The target is an archaeal PPC domain-containing protein: MEYIVSDKDVFVRLDPGEEIHESIRSLSDEGIESAIITSGIGRIHDAEVAYLDAEGVYQKTKYSGPVELLSTQGNLCPGPDGPFTHIHIVMSDDDMNVLGGHLFSATVTVTAEIHLRILADGVKPNMMCRVAGDGAFVKLELRRD

The starting binder is an antibody Fv with a heavy and a light chain: VH: QVQLQESGPGLVKPSETLSLTCTVSGFIVSQKAWHWVRQAPGKGLEWLGVIYPLRRTYYNTPFTSRLTISVDTSKNQFSLKLSSVTAADTAVYYCARLNTPLGTHWGQGTLVTVSS VL: EIVLTQSPDFQSVTPKEKVTITCRASQSAGKNLHWYQQKPDQSPKLLIKHVSTLVSGIPSRFSGSGSGTDFTLTINSLEAEDAATYYCQQSNSRIWTFGQGTKLEIK

Predicted structure:
């Protein structure tokens, strides 16, 4: 994994074998406490995506073969067990069928190229965090002070 | 290939300022987080502080009034200044990159002795 | 500040034996608890990250477990080369801390 910081912009390159959630969470070790994931493209495999059903249970699907990563959106902020990433993706198979969902995991096959906008780097109080909610859903809390 | 090298005086007089520099190769110094860690003779590791991209710093509580960590982008270096030193500040000082997911890199360490 | 307390401070052990080292945090470190090995006159070396993830190139006899405030490093069949000082370290807060260290010697 390599990245650069230009003002509030973070540009990340993920390399083969790296997992998207773990890699983005690692930016907290670089002082990036909260950020918005605005775009991400590449080629990934073992993509596991889900939707939250009416009973509050994540219904997962795994795509083992390589797929094109077309969109990566979400956020990074502090959570109950350390840095927390909430990410949704859009991807396509080799027939150009488009699919996606709530990302549980995906491993880079060739590259992933991801942009983040920094919201908190520790200069000001962090205004975003994740708190445990009822069931599997981890709630985003917004703080004013 | 990432390499870190500490440099500075090995002897500092009490009440003066300890000043060390870490020369970085393999990264642009302003683009990464950099740490200082020290180890008194026969003692454990003590985390001193960190400088992040955009020059934000955090210092371990005992050092907040005496410690300054800074970056020199023209020389690709980061540095430590510890003011008002005593014999208790005698230690091996390490500069380090401590990103546990992406890897850790340590300098060789430099002994600084505080003595009259 | 999260204070890390290791136990024991020192242990003399026979090769091939199982060794356990504990680390207790004064408040939750979540999963941001890591283990380092330091041999004499060397810089520290990361062994285990995030409680239980073995760093690439580290022998499989090393393992970690625990959560929250109680953590354990295990060496399942001690080798002579494992004689070193071991530190736990937390990165769960802005102020990072190390445990006081555990020195292992080989009989």
């Amino acid at each position: 994994m390599e990245y650069i910081v230009s003002d509030k912009d973070v540009f990340v390159r993920l390399d083969p074998g790296e997992e998207i959630h773990e890699s983005i969470r690692s930016l907290s070790d670089e002082g990036i406490e909260s950020a918005i994931i605005t775009s991400g493209i590449g080629r990934i495999h073992d993509a596991e995506v889900a939707y939250l059903d009416a009973e509050g249970v994540y219904q997962k699907t795994k795509y083992s073969g390589p797929v094109e990563l077309l969109s990566t959106q979400g956020n990074l902020c502090p959570g109950p067990d350390g840095p927390f990433t909430h990410i949704h993706i859009v991807m396509s198979d080799d027939d150009m069928n488009v699919l996606g969902g709530h990302l549980f995991s995906a491993t880079v096959t060739v590259t992933a190229e991801i942009h983040l906008r920094i919201l908190a780097d520790g200069v000001k109080p962090n205004m975003m965090c994740r708190v445990a909610g009822d069931g599997a859903f981890v709630k985003l809390e917004l703080r004013r002070d | 290939q990432v390499q870190l090298q500490e440099s500075g005086p090995g002897l500092v007089k009490p009440s003066e300022t300890l000043s060390l520099t870490c020369t970085v190769s393999g990264f642009i110094v302003s683009q990464k987080a950099w740490h200082w860690v020290r180890q008194a003779p026969g003692k454990g590791l003590e985390w001193l502080g960190v400088i992040y991209p955009l020059r934000r710093t955090y210092y371990n509580t005992p050092f907040t009034s005496r410690l300054t960590i800074s970056v020199d982008t023209s020389k690709n270096q980061f540095s430590l200044k510890l003011s008002s030193v005593t014999a208790a500040d005698t230690a091996v000082y390490y500069c380090a990159r401590l990103n546990t997911p992406l890897g850790t890199h340590w300098g060789q360490g430099t002994l600084v002795t505080v003595s009259s | 500040e999260i204070v890390l307390t290791q136990s024991p401070d020192f242990q003399s052990v026979t090769p091939k034996e199982k060794v356990t080292i504990t680390c207790r945090a004064s408040q939750s470190a979540g999963k941001n608890l890591h283990w380092y090995q330091q041999k004499p006159d060397q810089s520290p070396k990361l062994l285990i990250k995030h409680v239980s993830t073995l760093v690439s190139g580290i022998p499989s006899r090393f393992s970690g477990s625990g959560s929250g405030t109680d953590f354990t490093l295990t060496i399942n069949s001690l080798e002579a080369e494992d004689a070193a000082t071991y530190y736990c370290q937390q990165s769960n807060s802005r102020i990072w801390t190390f445990g006081q260290g555990t020195k292992l010697e080989i009989k």

The site centres on a target helix carrying S26, D29 and E30, which meets heavy CDR-H3. Heavy CDR-H1 lies along the target strand from Y3 to V5, while heavy CDR-H2 and light CDR-L3 reach the target loop around G122. Numbering is sequential along each chain and follows no antibody scheme.

Every structure and every change in binding here is computed, not measured. Each variant is made from and compared with the parent, the best design so far.

What verdict describes the predicted effect of light R94->H on binding?

Result: None. In the parent, this CDR-L3 arginine forms a salt bridge with target E33 and rests against target G122. Histidine instead touches E33 and hydrogen bonds to it, apparently a fair exchange. The parent stays.

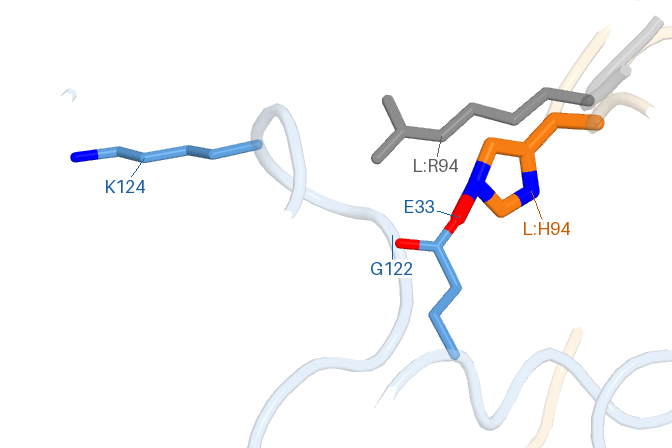
Light R94->H beside target E33, G122 and K124, with the old side chain gray, the new one orange and target residues blue. In every panel, a dashed line is a polar contact in that particular model; the text counts only contacts that most of the models share.

Up, down or flat: where does predicted binding go after light R94->Q?

Result: Flat. Glutamine also hydrogen bonds to target E33, and light W96 picks up a contact with target D29. A neutral polar partner seems to serve E33 about as well as a charged one. Arginine remains.

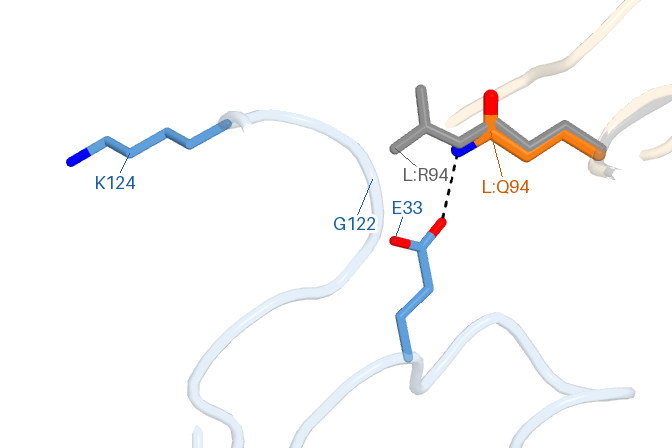
Light R94->Q with target E33, G122 and K124.

True or false: light N32->M is predicted to bind less tightly than the parent?

Result: False; it is predicted to bind far more tightly. The CDR-L1 asparagine only grazes target D81, G82 and P83, whereas methionine settles against G82 and P83. A flexible nonpolar side chain probably suits the proline ring and the open surface at glycine. Elsewhere, heavy N99 hydrogen bonds to the backbone of target S26, heavy L102 reaches that serine, and light K49 forms a salt bridge with target E22. This variant becomes the parent.

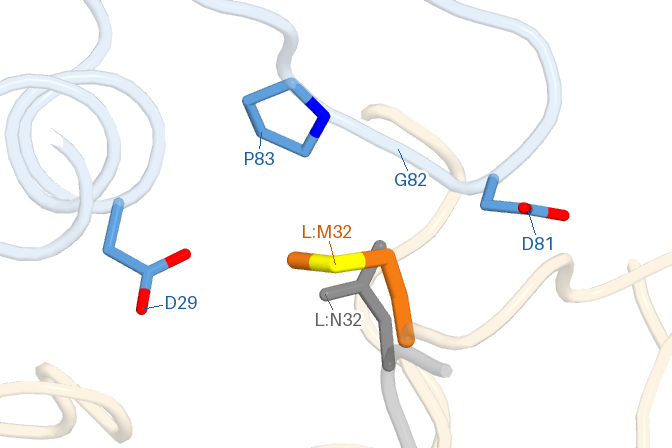
Light N32->M with target D29, D81, G82 and P83.

Are heavy K32->M and light M32->K, made together, harmful or helpful?

Result: Very harmful to predicted binding. In the parent, heavy K32 in CDR-H1 lies against target Y3 and hydrogen bonds to its backbone, while light M32 covers target G82 and P83. The variant cannot be placed reliably on the target, so its contacts are unknown. Putting a charge on the proline patch may be costly, but neither edit can be blamed alone. Both are dropped.

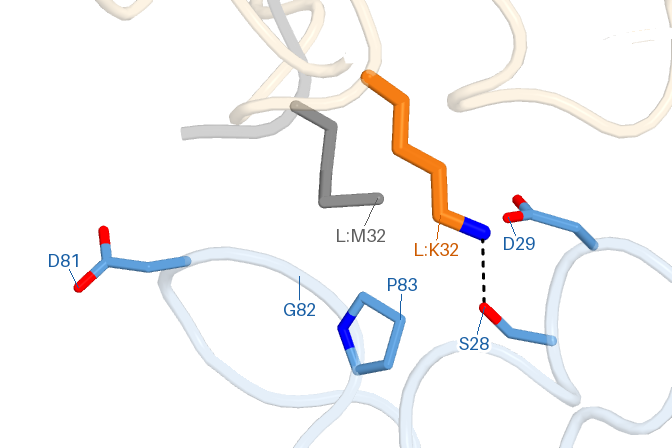
Light M32->K with target S28, D29, D81, G82 and P83.

What is the verdict on heavy L102->Y: tighter, looser or the same?

Result: About the same, by prediction. This CDR-H3 leucine touches target M1 and S26, and tyrosine keeps only M1. Heavy N99 loses contacts with target S26 and D29, and light K49 loses its salt bridge. Those losses seem to cost little, and leucine stays.

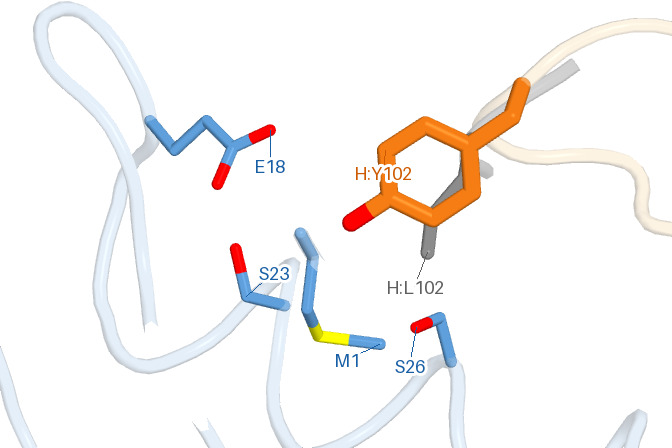
Heavy L102->Y with target M1, E18, S23 and S26.

What change in binding is expected from heavy L98->V?

Result: None. Either side chain at this CDR-H3 position only brushes target D29, so shortening it gives up little directly. The contacts of heavy N99 with target D29, heavy L102 with target S26 and light K49 with target E22 lapse without evident cost. The edit is not kept.

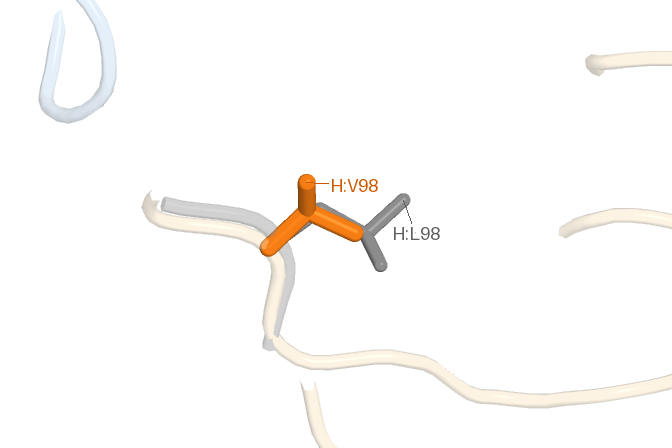
Heavy L98->V, with no target residue near enough to draw.

Does predicted binding go up, go down or stay flat after heavy K32->F?

Result: Down, by a lot. Phenylalanine lies against target Y3 and E30 but cannot make lysine's hydrogen bond to the Y3 backbone. Neighbouring heavy Q31 loses its hydrogen bonds to target Y3 and V5, and heavy L54 leaves V5. Heavy R97 gains a bond to target Y3, and heavy P101 meets target M1 and Y3. A disturbed fit along the strand may outweigh those gains. Lysine stays.

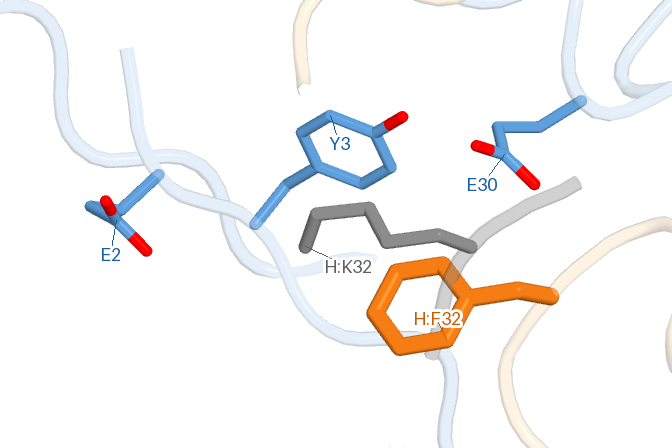
Heavy K32->F with target E2, Y3 and E30.

True or false: heavy T100->N with heavy P101->Y weakens predicted binding?

Result: False; predicted binding is much tighter. In CDR-H3, asparagine keeps the backbone hydrogen bond to target D29, though threonine's additional bond is absent in this model. Where proline touches only target S26, tyrosine spreads across R25, S26 and D29. Heavy Y58 also gains contact with target G122, while light K49 loses its salt bridge. Broader coverage of the helix is a plausible reason, but the edits are not tested apart. Both pass into the new parent.

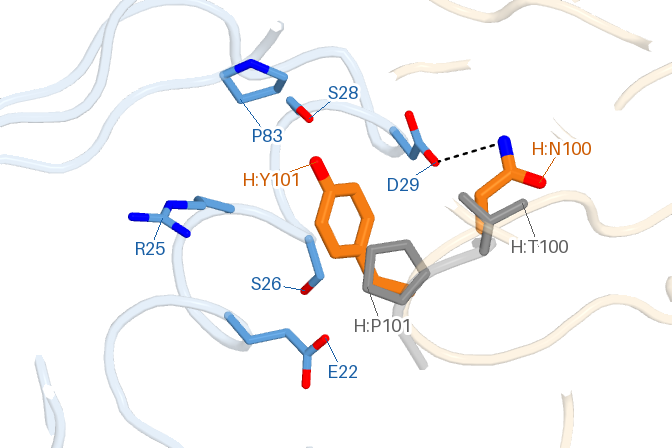
Heavy T100->N and P101->Y with target E22, R25, S26, S28, D29 and P83.

Is heavy Y52->N harmful or helpful?

Result: Helpful, the prediction says. The CDR-H2 tyrosine touches target E30 and G31, and the smaller asparagine touches only G31. Light R94 gains a hydrogen bond to the backbone of target V123, while heavy L54 leaves target V5 and D7, and heavy R56 no longer presses against target D121. Less bulk may let the binder settle differently, though the contacts do not clearly explain the gain. This variant is now the parent.

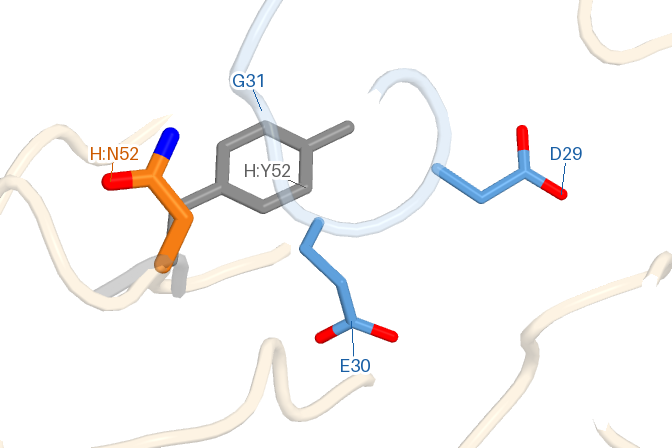
Heavy Y52->N with target D29, E30 and G31.

Tighter, looser or the same: how does heavy K32->H bind?

Result: Much the same, as computed. In this parent, lysine simply rests on target Y3. Histidine keeps that contact and adds a hydrogen bond to Y3, as does heavy R97, while heavy Q31 loses its backbone bond there. The exchange appears even, so lysine remains.

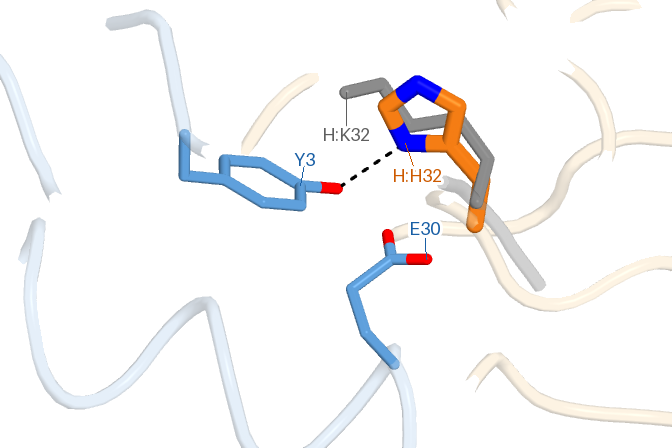
Heavy K32->H with target Y3 and E30.

Which word sums up the predicted effect of heavy P53->V?

Result: None. Valine keeps this CDR-H2 proline's contacts with target V5 and E30, and adds target I32 and a backbone-to-backbone hydrogen bond with E30. Heavy Q31 also closes on target V5. Losing proline's rigidity might offset these additions; more contacts need not mean a better design. Proline stays.

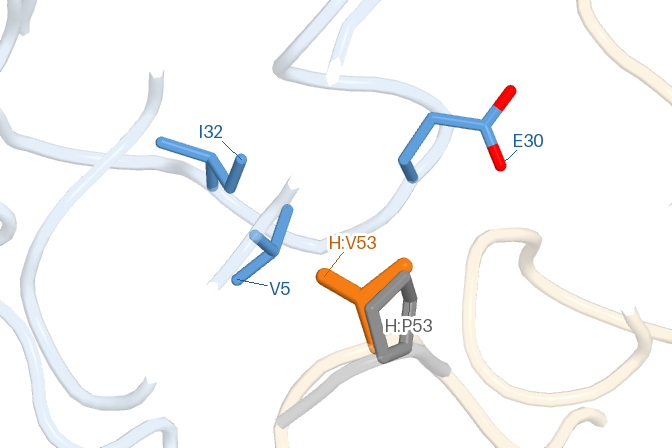
Heavy P53->V with target V5, E30 and I32.

Up, down or flat: what is expected of binding after heavy N100->L?

Result: Flat. In the current parent, asparagine hydrogen bonds to target D29 through both backbone and side chain. Leucine keeps only the backbone bond, which suggests that the other is dispensable. The parent is unchanged.

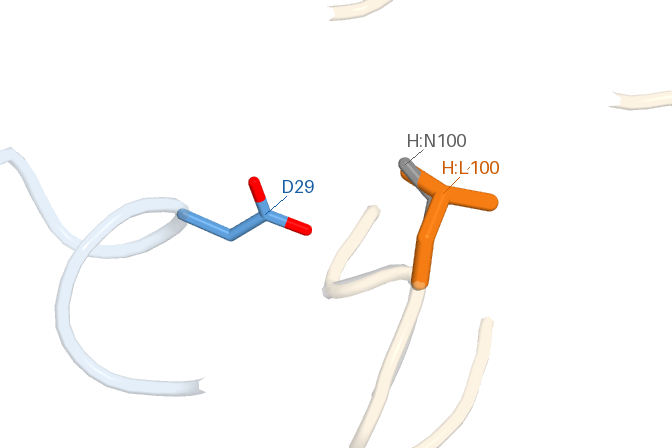
Heavy N100->L with target D29.

True or false: heavy R56->Y is modelled to bind less tightly than the parent?

Result: False; modelled binding is roughly equal. Like the CDR-H2 arginine, tyrosine hydrogen bonds to the backbone of target D121 and lies along G122 and V123, and it also leans on D121. Reach and a hydrogen bond donor may matter more here than charge. Arginine is retained.

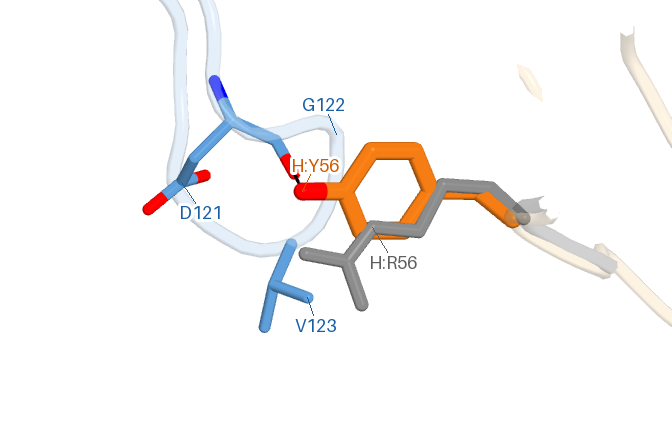
Heavy R56->Y with target D121, G122 and V123.

Does light R94->E harm or help?

Result: It harms predicted binding. By now, arginine both pairs with target E33 and hydrogen bonds to the backbone of target G122, V123 and K124. Glutamate gives all this up and brings a negative charge close to E33, although heavy R56 gains a salt bridge with target D121. Since histidine and glutamine are tolerated, albeit in an earlier parent, repulsion is a likely cause. The edit is dropped.

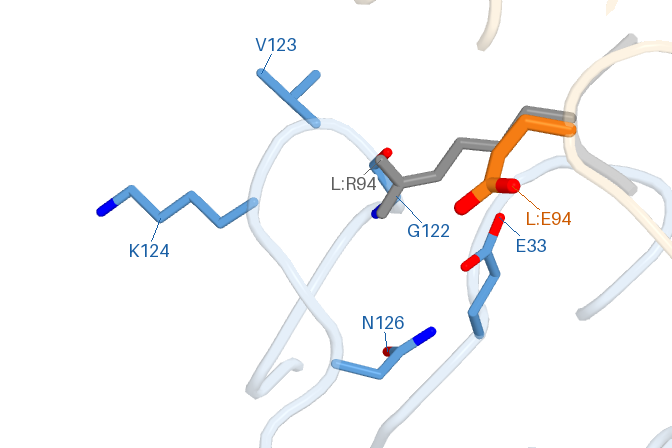
Light R94->E with target E33, G122, V123, K124 and N126.

What is the verdict on heavy K32->V: tighter, looser or the same?

Result: Predicted binding is about the same. Valine only skims target Y3 and E30, so lysine's closer contact with Y3 appears to contribute little in this parent. Valine is not carried forward.

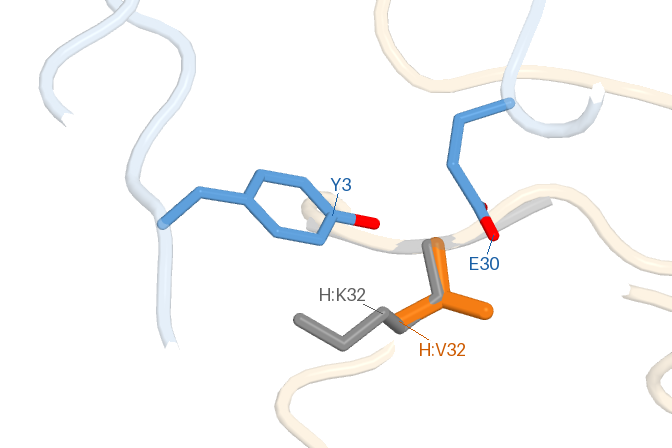
Heavy K32->V with target Y3 and E30.

What word describes predicted binding after light G30->Y together with light S91->Y?

Result: Decline, and a large one. Both small residues sit at the edge of contact. Light Y30, in CDR-L1, now presses on target P80 and D81, while light Y91, in CDR-L3, meets target D29 and hydrogen bonds to the backbone of target S28. Across the interface, heavy R56 and Y58 lose their packing against target G122. Heavy R56 also trades its bond to the backbone of target D121 for a salt bridge, and heavy L54 touches D121. The added bulk may shift the binder on that loop, but neither edit is isolated. Both are dropped.

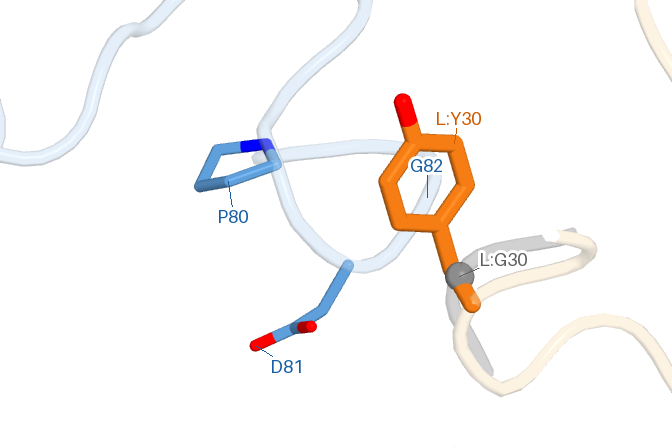
Light G30->Y with target P80, D81 and G82.

Is predicted binding up, down or flat after heavy K32->Y?

Result: Flat. Tyrosine rests on target Y3 just as lysine does, and the parent stays. An aromatic ring alone therefore cannot explain phenylalanine's result, nor can lost polarity, given valine's. The different parent may matter, since lysine hydrogen bonds to the target backbone there and not here.

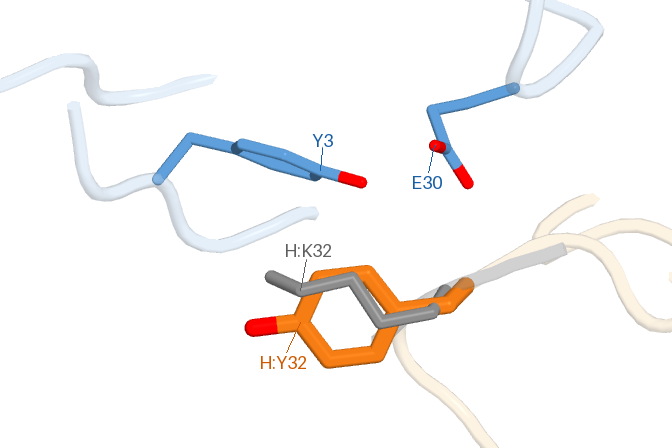
Heavy K32->Y with target Y3 and E30.

The best design overall carries light N32->M and heavy Y52->N, T100->N and P101->Y. Its interface is modelled with confidence, and it is predicted to bind far better than the start.

Its sequence is: VH: QVQLQESGPGLVKPSETLSLTCTVSGFIVSQKAWHWVRQAPGKGLEWLGVINPLRRTYYNTPFTSRLTISVDTSKNQFSLKLSSVTAADTAVYYCARLNNYLGTHWGQGTLVTVSS VL: EIVLTQSPDFQSVTPKEKVTITCRASQSAGKMLHWYQQKPDQSPKLLIKHVSTLVSGIPSRFSGSGSGTDFTLTINSLEAEDAATYYCQQSNSRIWTFGQGTKLEIK

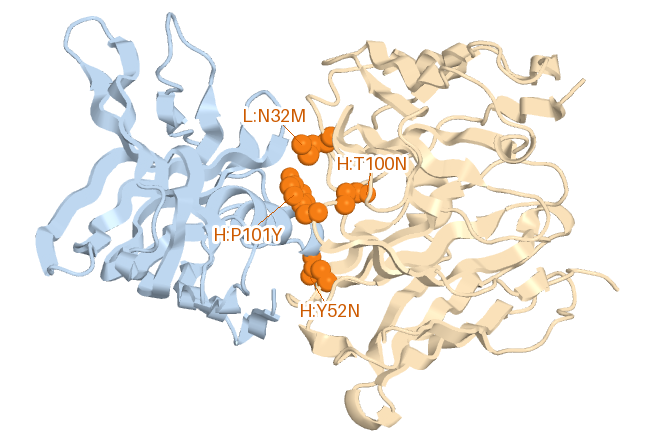
The whole final complex, with the target pale blue, the binder pale orange and side chains that differ from the start as orange spheres.

So what does this target want from a binder? The predictions favor a nonpolar side chain, methionine, at light 32 against target G82 and P83. They favor heavy N100 and Y101 as a pair, with the ring spread over the helix, and the smaller asparagine over tyrosine at heavy 52. Light 94 should offer target E33 a positive or neutral polar partner. Beneath these choices lie polar contacts that no edit tests directly: heavy A33, R97 and N99 with target E30, and heavy Q31 with the target strand.

Heavy 53, 56, 98, 100 and 102 each accept the single substitution tried, without gain, and heavy 32 accepts histidine, valine or tyrosine in the final design. The predictions disfavor a negative charge at light 94, tyrosines at light 30 and 91 together, and, in the earlier parent, either phenylalanine at heavy 32 or methionine there combined with lysine at light 32.